User: A tyrosine sits in a loop between helices at the site I want to bind on the WIYLD domain-containing protein from Glycine subgen. Soja.

Target sequence: MHGITHMDAALDAMRPLGFRTQLILRTVNELLDELLQVYGGNQGWCFIEEAYYKLLMEALLSKQQGSAEYKVGMELTK

Starting minibinder: NNMNKKEKKEYKELTEELQSLAKKVKKIKKRVDKEEDVEKSLKELEKIDNKAIILVFETAAYGFTDLVNKTKDIIDFIFKLRKKLKAIRKRRAQ

Modelled complex:
Amino acid sequence: MHGITHMDAALDAMRPLGFRTQLILRTVNELLDELLQVYGGNQGWCFIEEAYYKLLMEALLSKQQGSAEYKVGMELTK
Amino acid sequence: NNMNKKEKKEYKELTEELQSLAKKVKKIKKRVDKEEDVEKSLKELEKIDNKAIILVFETAAYGFTDLVNKTKDIIDFIFKLRKKLKAIRKRRAQ
């Protein structure tokens, strides 16, 4: 291998969005474990990378924001 | 961070797009709370989600951190609304 790993690419995509490195690493590993259990195969990164890392971003947001519904309701109704 | 004229224009345009998406999501939330138009709401949320995902990367590319954070909140909220709608759909299918 002579370049950027799947993990390196995920870090490069997510860190500019404000997610911390350790949170990204932990979340990717959890998703890969879950995807292995569900699909039993070698396609975890395909699911993580699909649609501009949609699955990973949603997982990261879920871990960060326990009150996101409240914030959106207050800020966006103004 | 001092913005030039071009960046101030982009900030305003991205803010307006964000506000437009937020208004649409707010209307859909009211329908979700009433459990109305489940399939229509899922289709609309998919389109809004696609735009919000592009928007979060656009705002990040300009370094507009406040807009990045607001867009992230919208994406998270869309995800939660879709979960609610899918649960309603599953219950109705039983």

How do they meet?

Advisor: That tyrosine, target Y52, lies against binder I53 and F57 on helix 2, while binder helix 3 reaches target L17, F19 and L61. All structures and binding effects here are computed, and only experiments could confirm them. Each binder mutant is compared with the parent sequence, meaning the best design so far.

User: What do K26L in helix 1 and I75R in helix 3 do?

Advisor: Together they are predicted to be strongly deleterious. In the parent, K26 grazes target T77 and I75 rests on target L61, but the mutant has no reliable docked structure. A charge beside that leucine may be costly, though neither change is isolated.

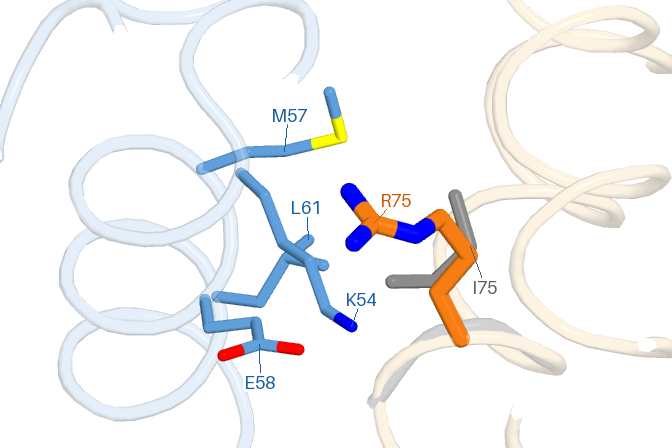
I75R overlaid on the parent pose, with the old side chain gray, the new one orange, and target K54, M57, E58 and L61 blue. The close-ups each come from a single predicted structure, whose polar contacts are dashed; the description keeps to bonds found in a majority of the models.

User: And F77V in helix 3?

Advisor: It is predicted to be neutral, so the parent stays. Both side chains contact target V72, suggesting that the aromatic ring adds little.

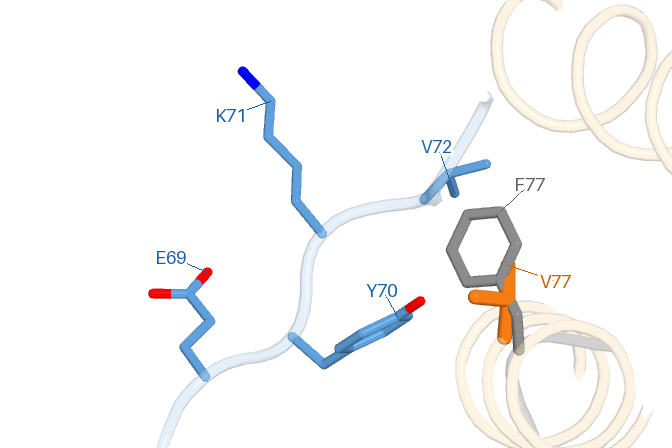
F77V with target E69, Y70, K71 and V72.

User: What about its neighbor, D76Q?

Advisor: This change is expected to enhance affinity and joins the parent sequence. Aspartate only brushes target L61 and Q65, whereas glutamine lies against that leucine and hydrogen-bonds to its backbone. Its extra length and hydrogen-donating amide probably make this possible.

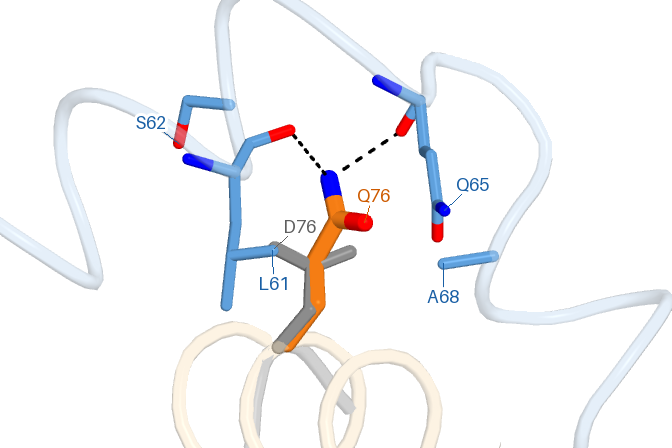
D76Q with target L61, S62, Q65 and A68.

User: How about A22L in helix 1 with A60V in helix 2?

Advisor: The pair is expected to reduce affinity. Both alanines make only glancing contact, while L22 meets target V72 and L76, and V60 meets target P16 and L17. However, binder I53 loses target Y52, and binder F57 loses target A13 and M14, so the added bulk may unseat helix 2.

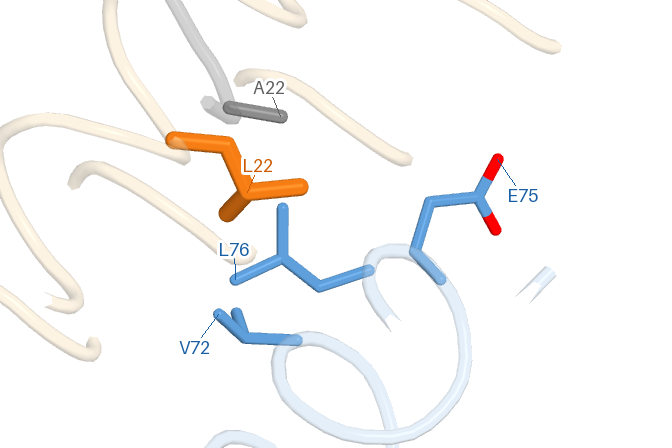
A22L with target V72, E75 and L76.

User: What of V56I in helix 2 with K72F in helix 3?

Advisor: These are predicted to be strongly deleterious, with no dependable bound arrangement. In the parent, V56 contacts target L17 and M57, and K72 lies along target F19 and L61 while hydrogen-bonding to the target L17 backbone. A phenyl ring cannot donate that bond and isoleucine may crowd its site, so either could be responsible.

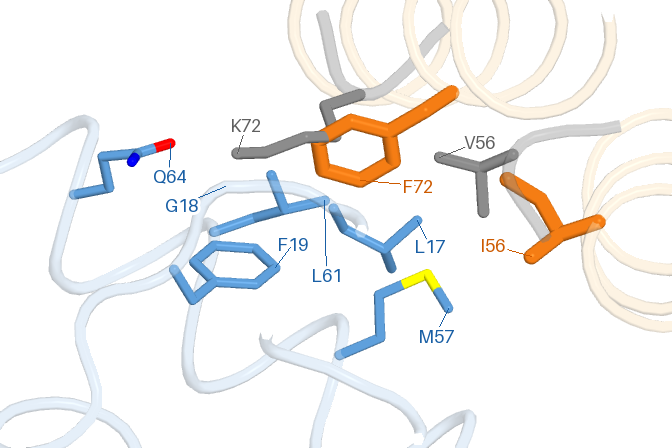
K72F and V56I with target L17, F19, M57 and L61.

User: Suppose V56L accompanies V68A, Q76L and A93S in helix 3?

Advisor: That mutant is predicted to be deleterious. L56 keeps valine's partners, but A68 loses target L17, and L76 touches target L61 without the backbone bond. Position 93 has no stable contact either way. Binder I53, F57 and K72 each lose some packing as binder I54 gains target Y52, so the cost may be spread out.

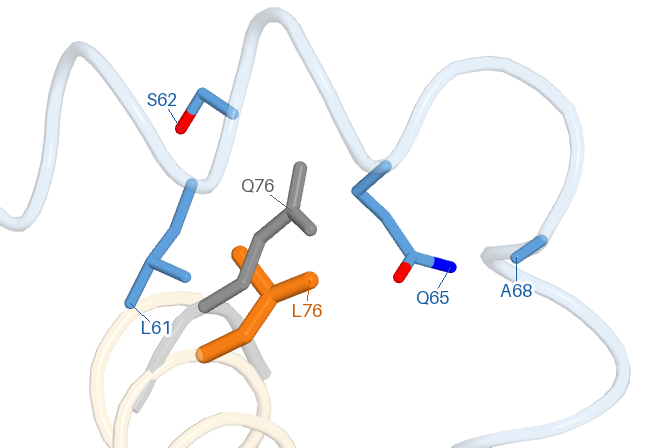
Q76L with target L61, S62, Q65 and A68.

User: And V56A alone?

Advisor: The change is predicted to be neutral and is not kept. Alanine gives up target M57 and nearly all contact with target L17. Binder K72 now packs against that leucine and binder I54 against target Y52, which may compensate.

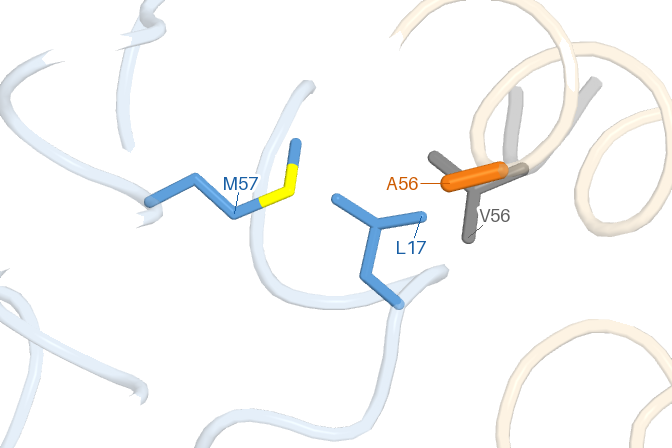
V56A with target L17 and M57.

User: What about K26L, V56W and A60Y, plus K80W in helix 3?

Advisor: They are expected to reduce affinity sharply. Of the original residues, only V56 packs firmly against the target, and the mutant cannot be placed with confidence. Large rings at 56 and 60 plausibly overfill the space by target P16 and L17, though the other changes may contribute.

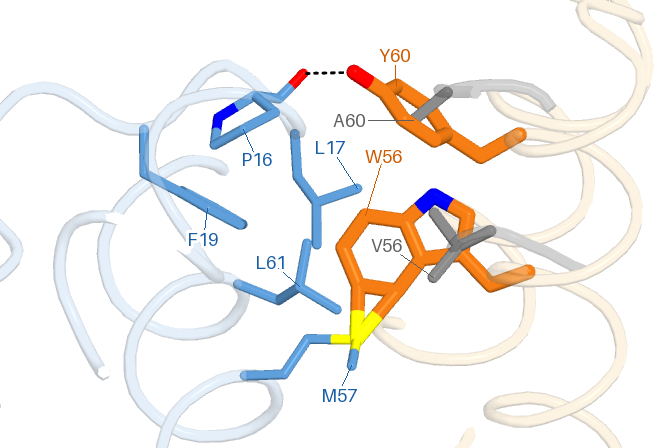
V56W and A60Y with target P16, L17, F19 and M57.

User: How does D49E in helix 2 fare with F77E, F79N and R82Q in helix 3?

Advisor: The combination is predicted to be deleterious. E49 keeps the salt bridge to target K54, and position 77 has no lasting contact in this parent or the mutant. The pose moves, N79 largely withdraws from target E58, and Q82 loses arginine's salt bridge to it. Releasing that glutamate may outweigh new contacts from binder N50 and I54.

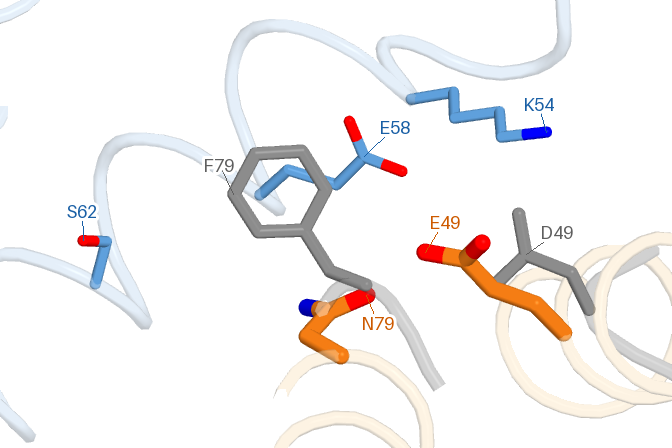
D49E and F79N with target K54, E58 and S62.

User: What does A22M do?

Advisor: It is predicted to be neutral. Alanine skims target L76, while methionine reaches target E75, and other contacts form along the target's C-terminal stretch. They seem to add little, and the parent stays.

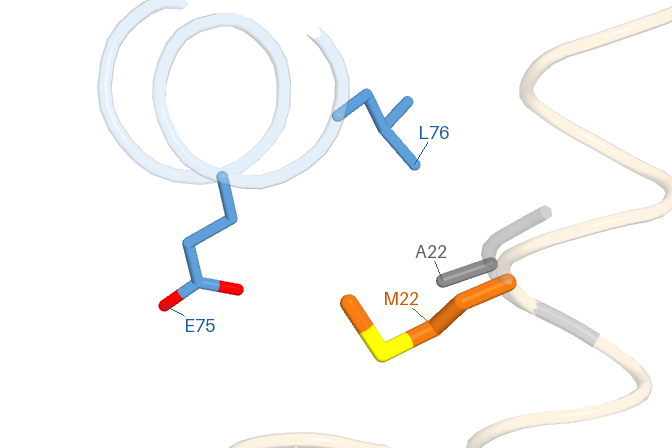
A22M with target E75 and L76.

User: And K80I?

Advisor: Affinity is expected to stay about the same. Lysine only grazes target Q65, A68 and E69, and isoleucine has no persistent partner, so there is probably little to lose.

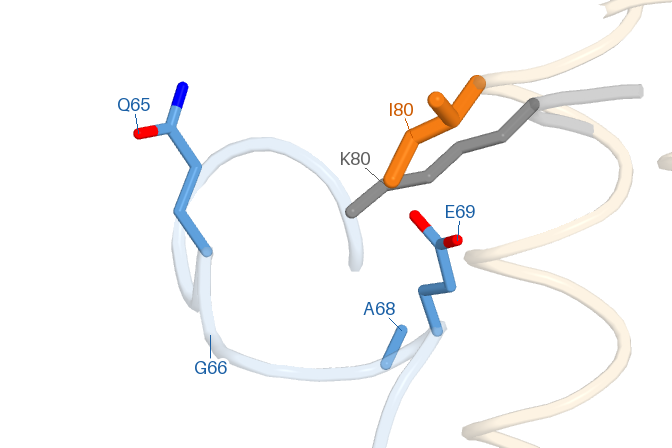
K80I with target Q65, G66, A68 and E69.

User: What about D73Y and Q76Y, both in helix 3?

Advisor: This pair is predicted to be beneficial and is carried forward. Y73 trades a hydrogen bond to target Q65 for packing against target V72 and G73 and a bond to that glycine's backbone. Y76 loses glutamine's backbone bond but covers target L61, S62 and Q65, while binder K72 gains a hydrogen bond to target Q64. Broader coverage by the rings may explain the gain.

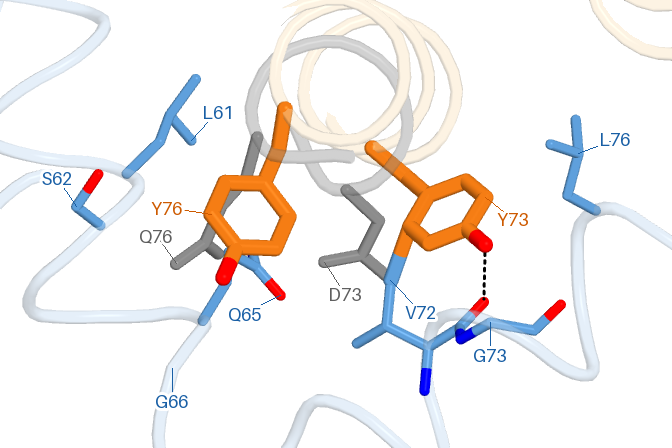
D73Y and Q76Y with target L61, S62, Q65, V72 and G73.

User: How about K26R, K72M, F77I and F79Y?

Advisor: These changes are expected to reduce affinity greatly. M72 keeps hydrophobic contact but loses the hydrogen bonds to target L17 and Q64. R26 leaves target T77, position 77 of the binder stays unengaged, and Y79 still meets target E58. Helix 2 also loosens from target P16 and L17. Losing lysine's amino group at 72 is a plausible cause, though not an isolated one.

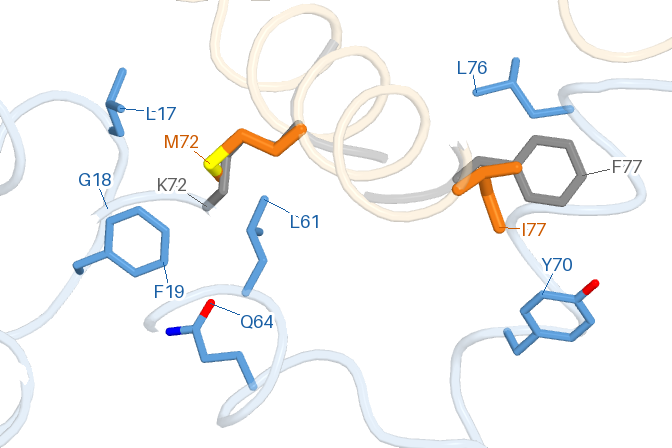
K72M and F77I with target L17, F19, L61, Q64 and Y70.

User: What happens with V56A, Y73D, Y76Q and F79L?

Advisor: The mutant is expected to enhance affinity and becomes the parent sequence. A56 keeps target M57 but not L17, D73 drops the tyrosine's contacts, Q76 regains its bond to target L61, and L79 takes phenylalanine's place against target E58. The binder resettles, losing its I53 contact with target Y52 and its K72 bond to target Q64, while its E46 and N50 engage target K54. Only F79L distinguishes this from the neutral V56A mutant, suggesting that the smaller leucine allows a better fit, at least alongside A56.

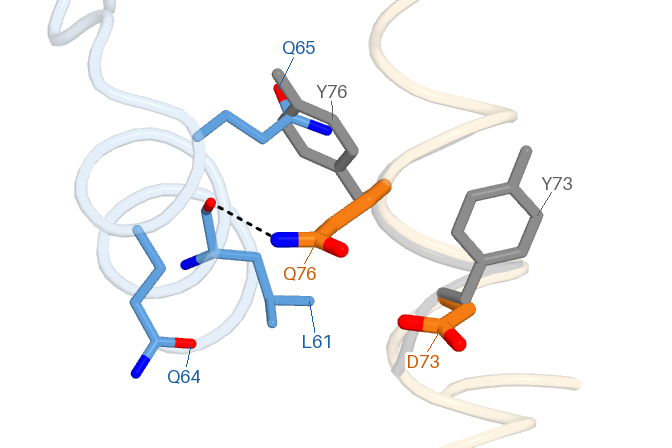
Y76Q and Y73D with target L61, Q64 and Q65, the old binder overlaid on the new pose.

User: And L79P?

Advisor: It is predicted to be strongly deleterious. Proline scarcely reaches target E58, the pose changes, and binder R82 loses its salt bridge to that glutamate. Lacking a backbone amide hydrogen, proline probably distorts helix 3.

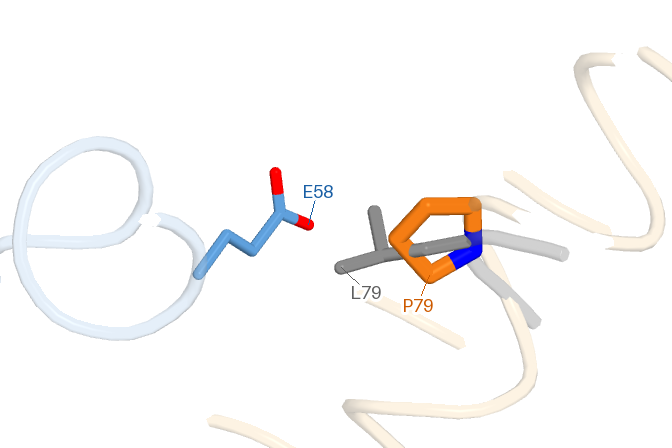
L79P with target E58, the old binder overlaid on the new pose.

User: What about E46Y in helix 2 with V68Y, Q76I and R89Q in helix 3?

Advisor: A large reduction in affinity is expected. Y46 forfeits the salt bridge to target K54, and I76 keeps its packing but loses the backbone bond. Y68 adds a hydrogen bond to the target L17 backbone, while binder K72 loses its own bond there and its contact with target F19. Position 89 remains unengaged. The lost polar contacts may share the blame.

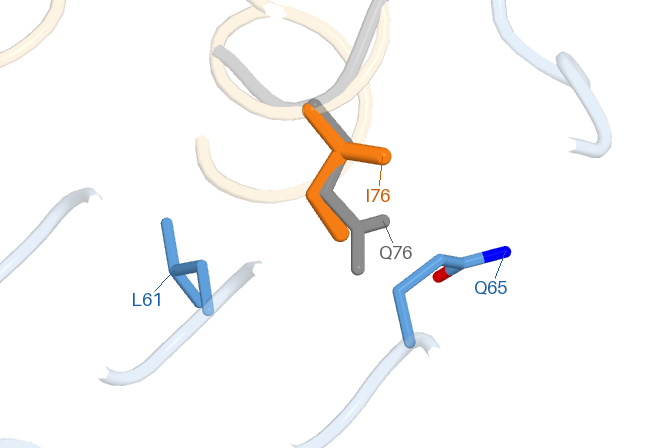
Q76I with target L61 and Q65, the old binder overlaid on the new pose.

User: How does R82M fare?

Advisor: This change is predicted to be neutral and is not kept. The salt bridge to target E58 disappears, and as the binder moves, its D49 loses target K54 and its A56 loses target M57. The contacts do not explain why this is tolerated.

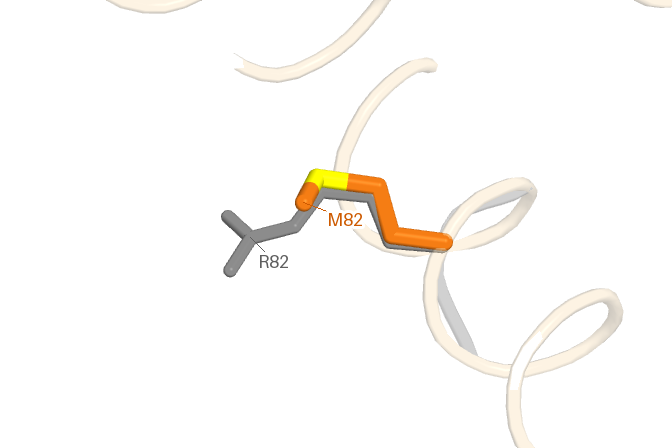
R82M, the old binder overlaid on the new pose, with no target residue near enough to draw.

User: And R82H?

Advisor: Histidine is predicted to be deleterious. It also loses the bridge to target E58 and alters the pose, but methionine does both without penalty. Histidine's weaker preference for helices might account for the difference.

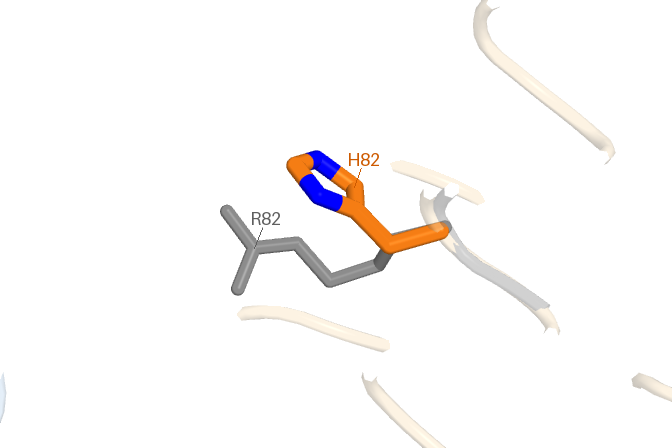
R82H, the old binder overlaid on the new pose, with no target residue in drawing range.

User: Which design ranks highest, and what does this target want?

Advisor: The best carries V56A, D76Q and F79L, and is predicted to bind far better than the start, with a confidently modelled interface.

Its sequence: NNMNKKEKKEYKELTEELQSLAKKVKKIKKRVDKEEDVEKSLKELEKIDNKAIILAFETAAYGFTDLVNKTKDIIQFILKLRKKLKAIRKRRAQ

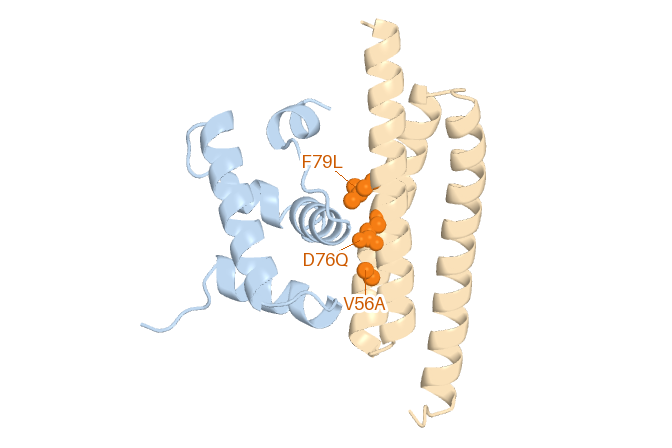
The whole complex, target pale blue and binder pale orange, with side chains that differ from the start as orange spheres.

The predictions favor a hydrophobic center on helix 2. Binder F57 spans target A13, M14, L17, Y52 and M57, supported by binder I53 and I54. Alanines suit binder positions 56 and 60, and every mutant going beyond valine at 56 or alanine at 60 fares worse, though always with other changes present.

On helix 3, they favor aliphatic V68 and I75 against target L17 and L61, and side chains that both pack and hydrogen-bond to the target backbone, as binder K72 and Q76 do. Tyrosine also serves at 76 when paired with binder Y73. Leucine is favored at 79, against target E58, and the acidic or polar binder residues E46, D49 and N50 suit target K54. Binder R82 pairs with target E58, though methionine does about as well.

The predictions argue against proline at 79 and histidine at 82 and, less directly, against a charge at 75 or losing lysine at 72. The single changes at binder positions 22, 77 and 80 make little predicted difference.